A minibinder against ribosomal RNA large subunit methyltransferase H

The starting design was a 94-residue minibinder that laid three β-strands against its target, ribosomal RNA large subunit methyltransferase H. All structures and binding outcomes described here came from computation, and none was measured.

Target sequence: MRINLIAIGKKMPDWITHGIEHYKKQLPKNYNFTITVLESQNRKSISAENTKNLEEKLILDAASGSTLLIAFDELGKQQSSKELSKSIEKWQLEGESVAMIIGGADGLSSELKQKCNLIWSLSNLTLTHSMARLLLVEQLYRGHSLMTNHPYHRS

Starting design: SGELDREVERVRDRIRKLKKKLKDEDEVRLSIVTIVYEEDKKGKLEKRYERQNFTGKAKDAFEGAFEYLEEYRKENGGIKRVRIKFHPQIEKKN

Computed backbone of the complex, before any changes:
């Protein structure tokens, strides 16, 4: 199994970066977890739509070796922590190569979402892109703690 | 090739099983990912990915997926090493 978090935008508050590292370090080695951060394509002379199209190309290139592409979008299908835990267990058994995609400030293009295998939502709450990344990594760890019955999942 | 035929039939069987659980008016997303393994001149194994999605009413999406797999098998008989992944999502039950 491999899980690659593909995200747009390199600037994050230091406390979020430290939080992401805190949970990432605790993930099982067999997740082969990586984070691929791509440059935002936001420019003065191009539209939000054109920005998203340029970002789509970078995202698809970064995801080219993955067998399961999951776009995270506010309107996607919600997953409970237990459902995520069961999905991770299935991916381990099947040897899945998973790309988890979080867009930039303008979100993901409709064309990119149409090319993804699954479209999921992290929350009904509106999240900043930095918070979405931190939450996703925390939920991967929580999913692990659920599979192993580690005390963390009760917090 | 024999491997392509086996992979196509495996995915068709999975689609048939899913179809039995759904109504025609249910809405789905059916994702098919084909992984073609090719050797370059130096014998290095390279992977090529082909992706196709079928979305909307289950009746139409299943018909599209079955037709795609059959056409893919007919047009790609020369492929020797292949894997086909199937990722369904039920969008809406009616």
């Amino acid at each position: 199994m491999r899980i690659n978090l593909i995200a747009i935008g390199k600037k994050m508050p230091d406390w979020i970066t430290h939080g992401i590292e805190h949970y990432k370090k605790q993930l099982p080695k067999n997740y082969n977890f990586t984070i691929t951060v791509l440059e935002s394509q936001n420019r003065k002379s191009i539209s939000a739509e054109n920005t998203k199209n340029l970002e789509e190309k970078l995202i698809l290139d970064a995801a080219s070796g993955s067998t399961l592409l999951i776009a995270f979008d506010e309107l996607g299908k919600q997953q409970s922590s237990k459902e995520l835990s069961k999905s991770i267990e299935k991916w381990q058994l099947e040897g899945e190569s998973v790309a988890m995609i979080i867009g930039g400030a303008d979100g993901l293009s409709s064309e990119l979402k149409q090319k993804c295998n699954l479209i999921w939502s992290l929350s009904n709450l509106t999240l900043t892109h930095s918070m979405a990344r931190l939450l996703l990594v925390e939920q991967l760890y929580r999913g692990h703690s659920l599979m192993t019955n580690h005390p963390y999942h009760r917090s | 090739s024999g491997e392509l035929d086996r992979e196509v039939e495996r995915v068709r069987d999975r689609i048939r099983k899913l179809k039995k659980k759904l109504k025609d008016e249910d809405e789905v997303r059916l994702s098919i990912v084909t992984i073609v393994y090719e050797e370059d001149k130096k014998g290095k194994l390279e992977k090529r990915y082909e992706r196709q999605n079928f979305t909307g009413k289950a009746k139409d999406a299943f018909e599209g997926a079955f037709e795609y797999l059959e056409e893919y098998r007919k047009e790609n008989g020369g492929i020797k090493r292949v894997r086909i992944k199937f990722h369904p999502q039920i969008e809406k039950k009616n």

Many of the binder's contacts ran from its side chains to the target's backbone. On the first strand, Arg29 hydrogen-bonded to the main chain of target Lys113, Gln114, Cys116 and Asn117, where a helix gives way to a loop, and rested on Ile119. Binder Ser31 and Asn53 bonded to the same stretch. On the second strand, Tyr49 and Arg51 met another target loop at Gly65 and Ser66. On the third, His87 touched target Thr67, Leu68 and Asn117, while Gln89 lay against target Lys77 and Leu118. Each trial was made on the best design so far, called the parent sequence, and compared with it.

Trial 1. Thr55Ile, on the binder's second strand, gave a predicted gain and was kept. Threonine had made no lasting contact, whereas isoleucine packed against target Gln114. Both are β-branched and suit a strand, but isoleucine is larger and nonpolar, and probably covered the glutamine's methylene groups better. Elsewhere, binder Ile35 and Lys85 picked up contacts, while Arg29 and Arg51 gave some up.

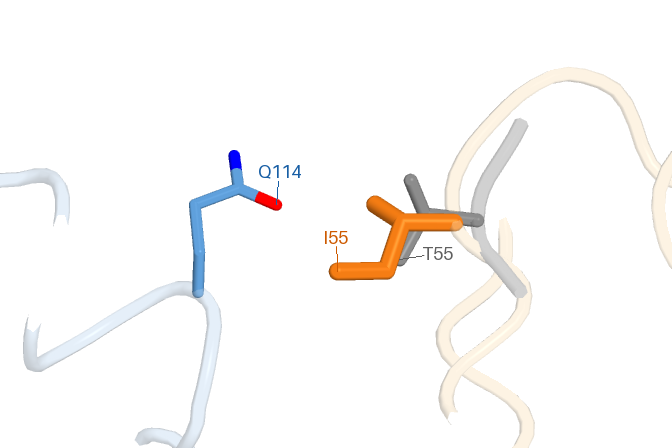
Thr55Ile beside target Gln114, with the old side chain in gray, the new one in orange and the target in blue. Each close-up shows one of several predicted models, with close polar atoms joined by dashes; the text goes by what most predictions agree on, which may be fewer bonds.

Trial 2. Ile55His, at the same position, brought a large predicted loss, so isoleucine stayed. Histidine only grazed target Gln114, and added backbone hydrogen bonds from binder Arg29 did not compensate. Since threonine had also failed to pack here, the site appeared to prefer an aliphatic side chain with sufficient reach.

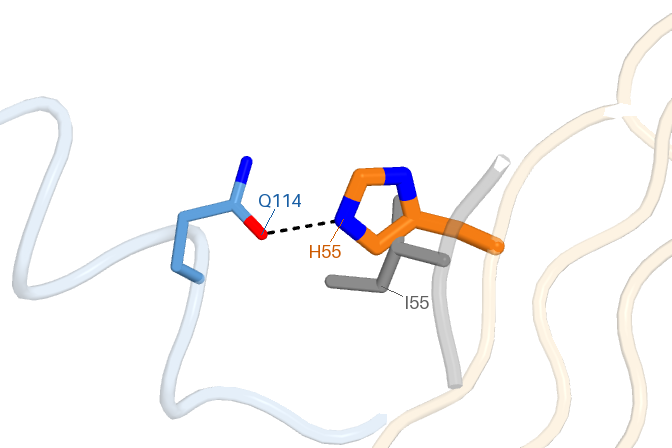
Ile55His, shown with target Gln114.

Trial 3. Pro88Tyr, on the third strand, was expected to help and entered the parent sequence. Old and new residues alike only brushed target Leu118, so their contacts did not explain the result, though binder Tyr49 gained a bond to the backbone of target Gly65. Proline lacks an amide hydrogen and fits poorly in most strands, so replacing it may have steadied the binder's sheet.

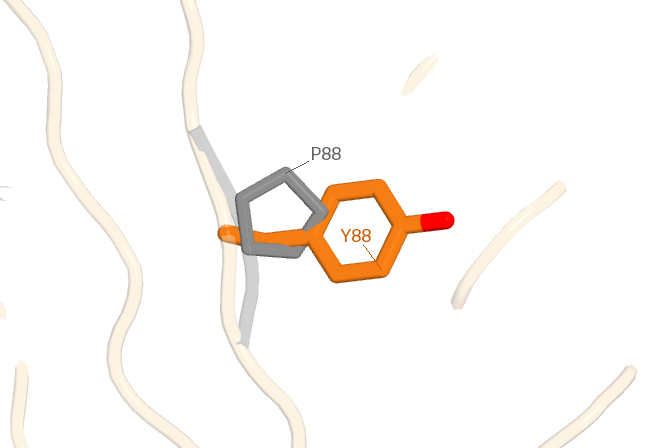
Pro88Tyr, with no target residue near enough to be drawn.

Trial 4. Tyr49Ile, on the second strand, produced a predicted gain and was carried forward. Isoleucine still packed on target Gly65 but gave up tyrosine's hydrogen bond to it. Binder Val33 and Lys85 now touched target Thr67, and binder Arg51 bonded to the backbone of target Ala63. The smaller side chain may have let the sheet settle closer to this loop.

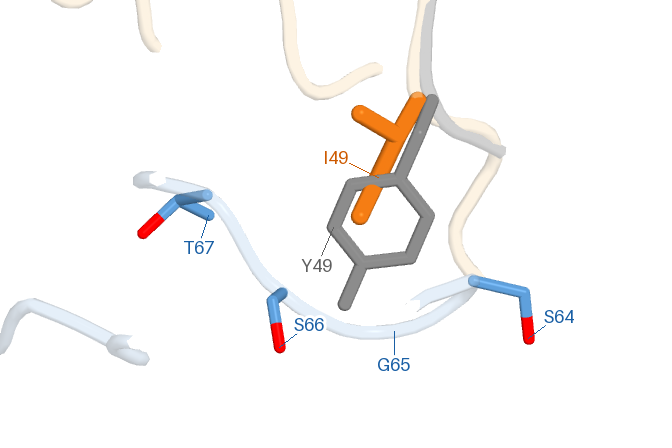
Tyr49Ile facing target Ser64, Gly65, Ser66 and Thr67.

Trial 5. Arg29Lys, on the first strand, was expected to hurt and was dropped. Lysine kept the positive charge and the bonds to the backbone of target Lys113 and Cys116, and added one to Gln114, but it no longer lay against Ile119. Charge and hydrogen bonding alone seemed insufficient, perhaps because arginine's longer side chain and flat guanidinium group also supplied a packing surface.

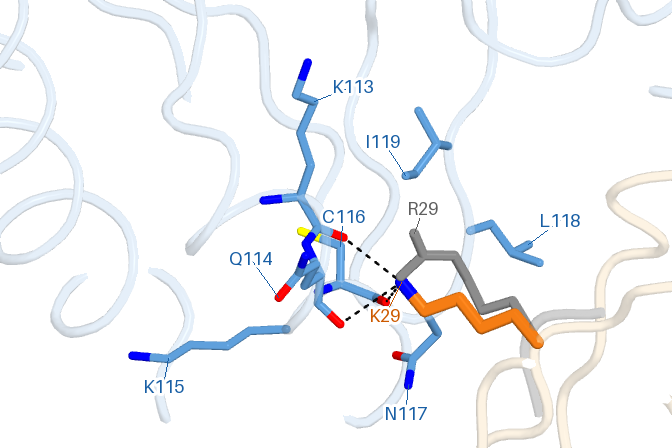
Arg29Lys and the target segment from Lys113 to Ile119.

Trial 6. Arg73Glu, in the binder's second helix, left the prediction about the same and was not adopted. Neither residue had a persistent contact with the target, which probably explains why even a charge reversal mattered so little.

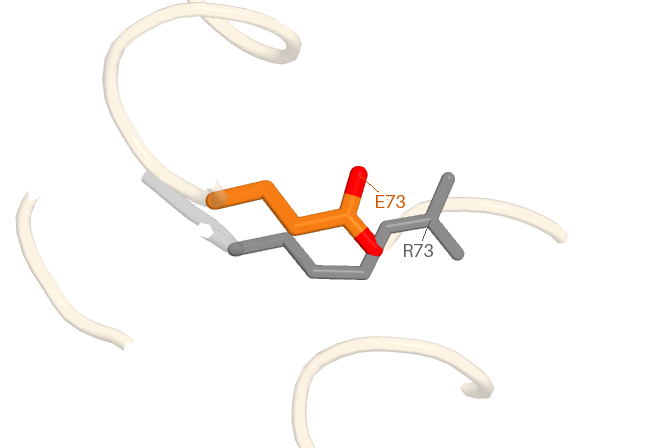
Arg73Glu, with no target residue within drawing range.

Trial 7. Arg29Tyr + Lys85Phe, on the first and third strands, led to a large predicted loss, and both were discarded. Tyr29 bonded to the target backbone at the helix end but, like lysine, missed Ile119. Phe85 preserved packing on target Thr67 and Glu96, yet lost the bond to the Glu94 backbone and offered no positive charge to this acidic patch. Either mutation, or both, could have been responsible.

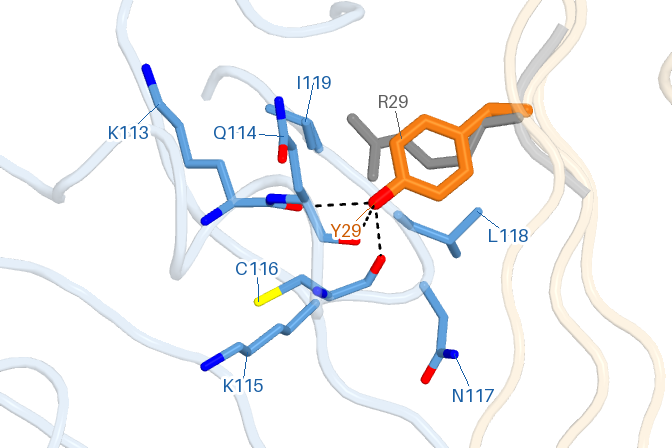
Arg29Tyr, one of the paired mutations, with target Lys113 through Ile119.

Trial 8. Ile35Val + His87Tyr, on the first and third strands, yielded a predicted gain, and both joined the parent sequence. The shorter Val35 nearly lost touch with target Thr67. Tyr87 kept histidine's packing on target Leu68 and Asn117, and it both packed on and hydrogen-bonded to Thr67 and Glu96. Binder Arg51 moved a backbone bond from target Ala63 to Thr67, while binder Lys85 lost its bond to target Glu94. A ring tipped with a hydroxyl plausibly suited this partly polar, partly nonpolar surface, although neither mutation was tested alone.

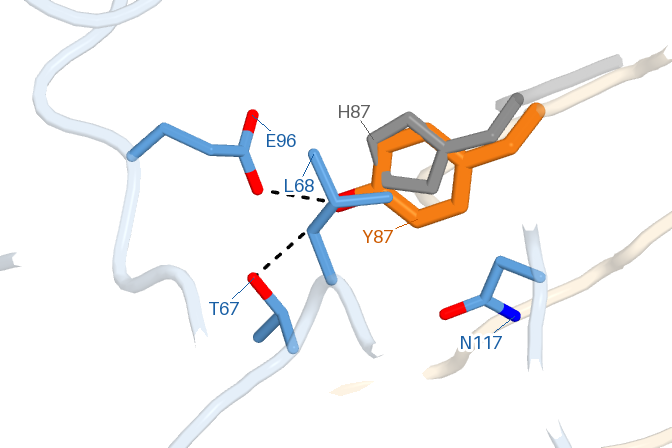
His87Tyr among target Thr67, Leu68, Glu96 and Asn117.

Trial 9. Arg51Phe, on the second strand, resulted in a predicted loss and was set aside. Arginine had bonded to the backbone of target Ser66 and Thr67 while resting on Leu69. Phenylalanine packed on Thr67, Leu69 and Asn117 but had no donor to offer, and binder Tyr87 lost its hold on target Thr67. The extra packing apparently could not replace these interactions with the loop.

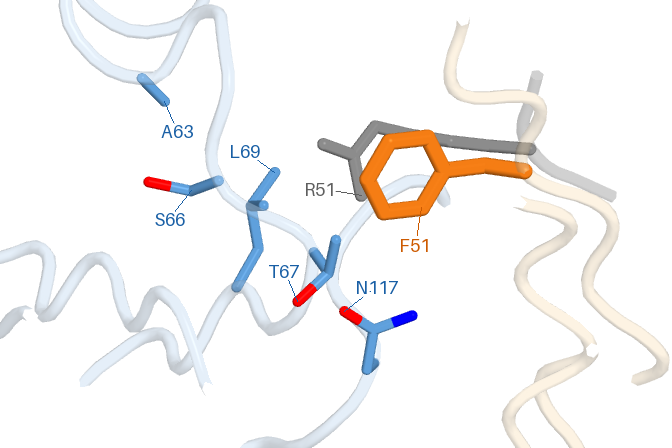
Arg51Phe near target Ala63, Ser66, Thr67, Leu69 and Asn117.

Trial 10. Gln89Met, on the third strand, was neutral in the prediction, and the parent sequence stood. Glutamine had touched target Lys77 and bonded to the backbone of Ile119, whereas methionine lay against Leu118 and Ile119. Polar contact seems to have been exchanged for nonpolar contact of similar worth.

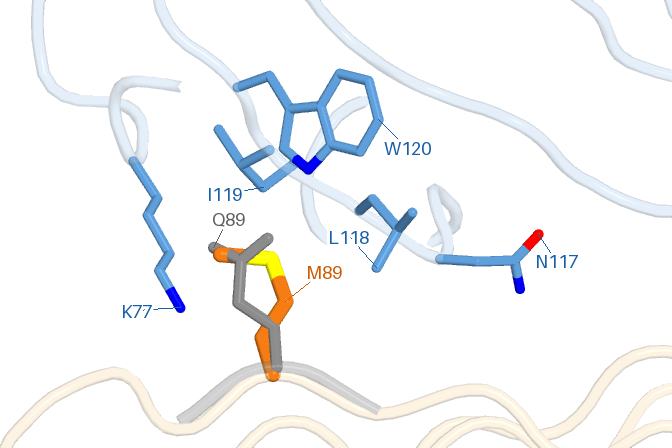
Gln89Met with target Lys77 and Asn117 through Trp120.

Trial 11. Arg29Lys + Lys85Tyr was expected to hurt, and neither mutation was kept. Lys29 again bonded to the target backbone without packing on Ile119. Tyr85 rested on target Thr67 and Glu96 but forfeited the salt bridge that lysine made with Glu96, and binder Asn53 lost its bond to target Cys116. Arg29Lys had been unfavorable alone in an earlier parent sequence, so the effect of Lys85Tyr remained uncertain.

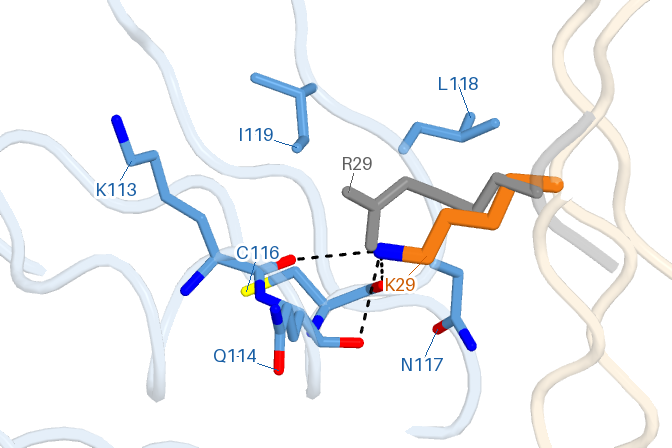
Arg29Lys, from the pair, beside target Lys113, Gln114 and Cys116 through Ile119.

Trial 12. Asn53Gln, on the second strand, made little predicted difference and was not carried forward. The longer amide bonded to the backbone of target Gln114 and Cys116 just as asparagine had, suggesting room for an extra methylene group. Small shifts elsewhere included binder Lys47 approaching the like-charged target Arg2.

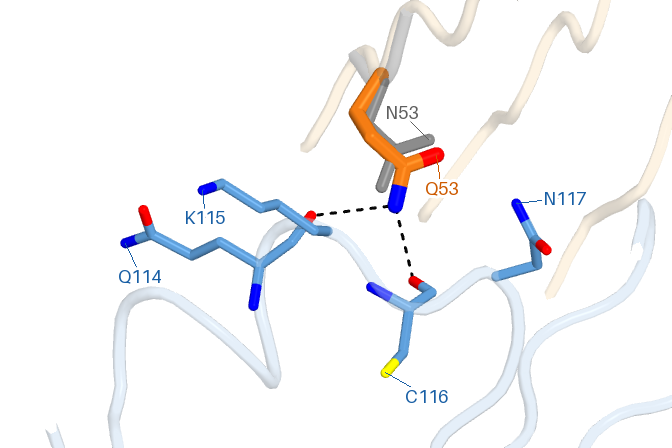
Asn53Gln opposite target Gln114, Lys115, Cys116 and Asn117.

Trial 13. With Arg29Met came a predicted loss, and arginine was retained. Methionine packed on target Asn117, Leu118 and Ile119 but could not bond to the backbone of Lys113 or Cys116. Binder Tyr87 also lost its bond to target Thr67. Lysine had kept the backbone bonds without the Ile119 contact and methionine did the reverse, which suggested that position 29 needed both.

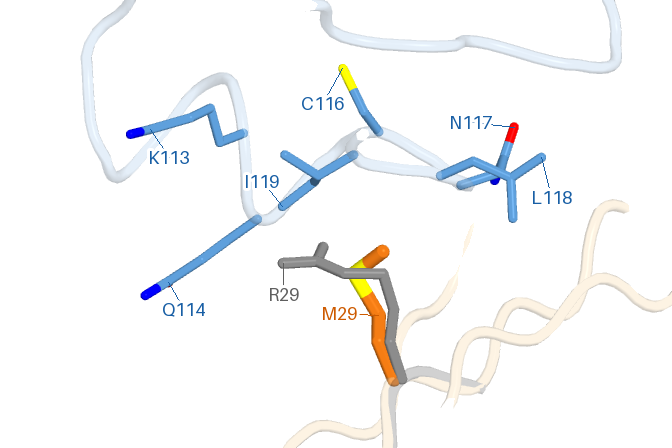
Arg29Met alongside target Lys113, Gln114 and Cys116 through Ile119.

Trial 14. Asn53Gln + Tyr87Ser gave a predicted loss, leaving the parent sequence in place. Gln53 kept the bond to target Cys116 and touched Lys115, though it no longer bonded to Gln114. Ser87 lost tyrosine's contacts with target Thr67 and Glu96 and scarcely reached Leu68 and Asn117. Binder Arg51 also released the backbone of target Thr67. Because Asn53Gln alone had been neutral, removal of the tyrosine was the likelier cause.

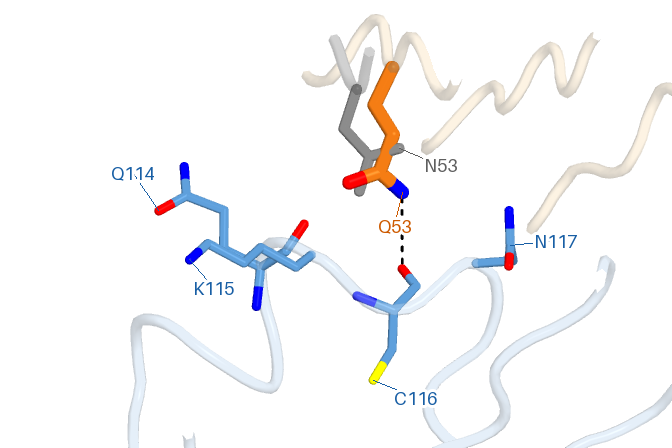
Asn53Gln, one member of the pair, with target Gln114 through Asn117.

Trial 15. Gln89Arg, on the third strand, was expected to hurt greatly and was rejected. Arginine left target Lys77, packed on Ile119 and bonded to the backbone of Cys116 and Asn117, in the region already served by binder Arg29. Arg29 in turn lost its contacts with target Lys113 and Ile119, and binder Ser31 stopped packing on target Asn117. Since uncharged methionine had been tolerated, competition between two bulky cations for one site was a plausible explanation.

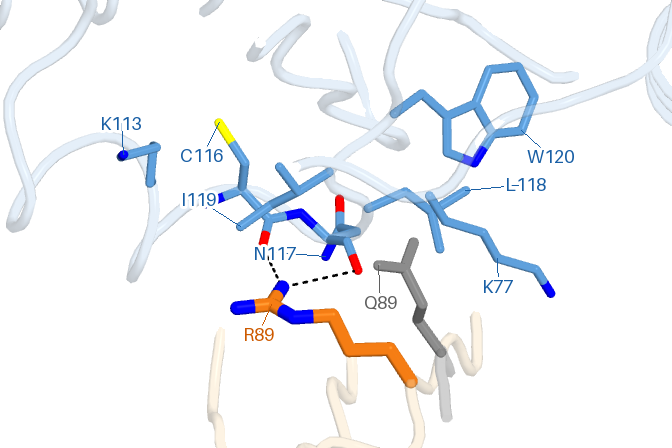
Gln89Arg with target Lys77, Lys113 and Cys116 through Trp120.

Trial 16. Glu63Lys, in the binder's second helix, left predicted binding essentially unchanged and was not kept. Neither side chain engaged the target steadily, as had been the case at binder position 73.

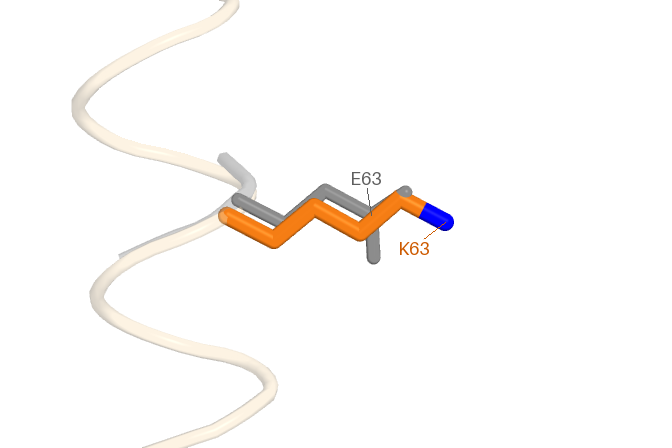
Glu63Lys, with no target residue close enough to appear.

The best design overall was the one from trial 8. It carried Ile35Val + Tyr49Ile + Thr55Ile + His87Tyr + Pro88Tyr and showed a large predicted gain over the start, with a confidently modelled interface.

Final design: SGELDREVERVRDRIRKLKKKLKDEDEVRLSIVTVVYEEDKKGKLEKRIERQNFIGKAKDAFEGAFEYLEEYRKENGGIKRVRIKFYYQIEKKN

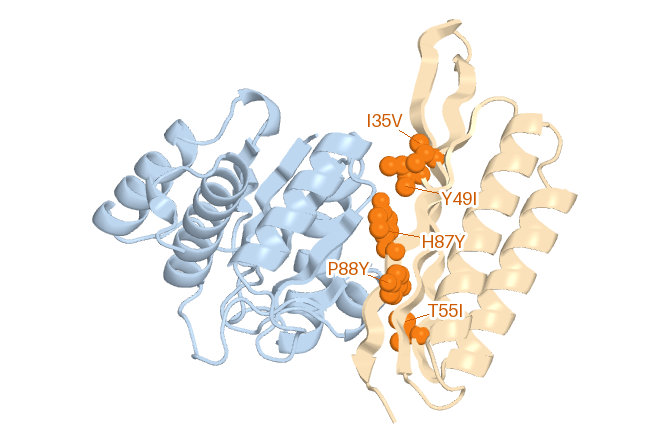
The final complex, with the target in pale blue, the binder in pale orange and the side chains that differ from the start as orange spheres.

For this target, the predictions favored a sheet whose side chains donate hydrogen bonds to exposed backbone while packing on the residues beside it. Binder Arg29 did so at target Lys113, Cys116 and Ile119, and binder Arg51 at target Ser66, Thr67 and Leu69. The best designs also had tyrosine at binder position 87, spanning target Thr67, Leu68, Glu96 and Asn117. Isoleucine was preferred at binder positions 49 and 55, against target Gly65 and Gln114 respectively, and tyrosine was preferred to proline at 88. Either amide served at 53, and glutamine or methionine at 89. Binder Lys85 paired with target Glu96, though its contribution was never isolated.

The predictions argued against giving up either hydrogen bonding or Ile119 packing at binder position 29. They also disfavored phenylalanine at 51, histidine at 55, arginine at 89 and probably a side chain as small as serine at 87. Charge reversals on the binder's second helix, away from the interface, offered no predicted benefit.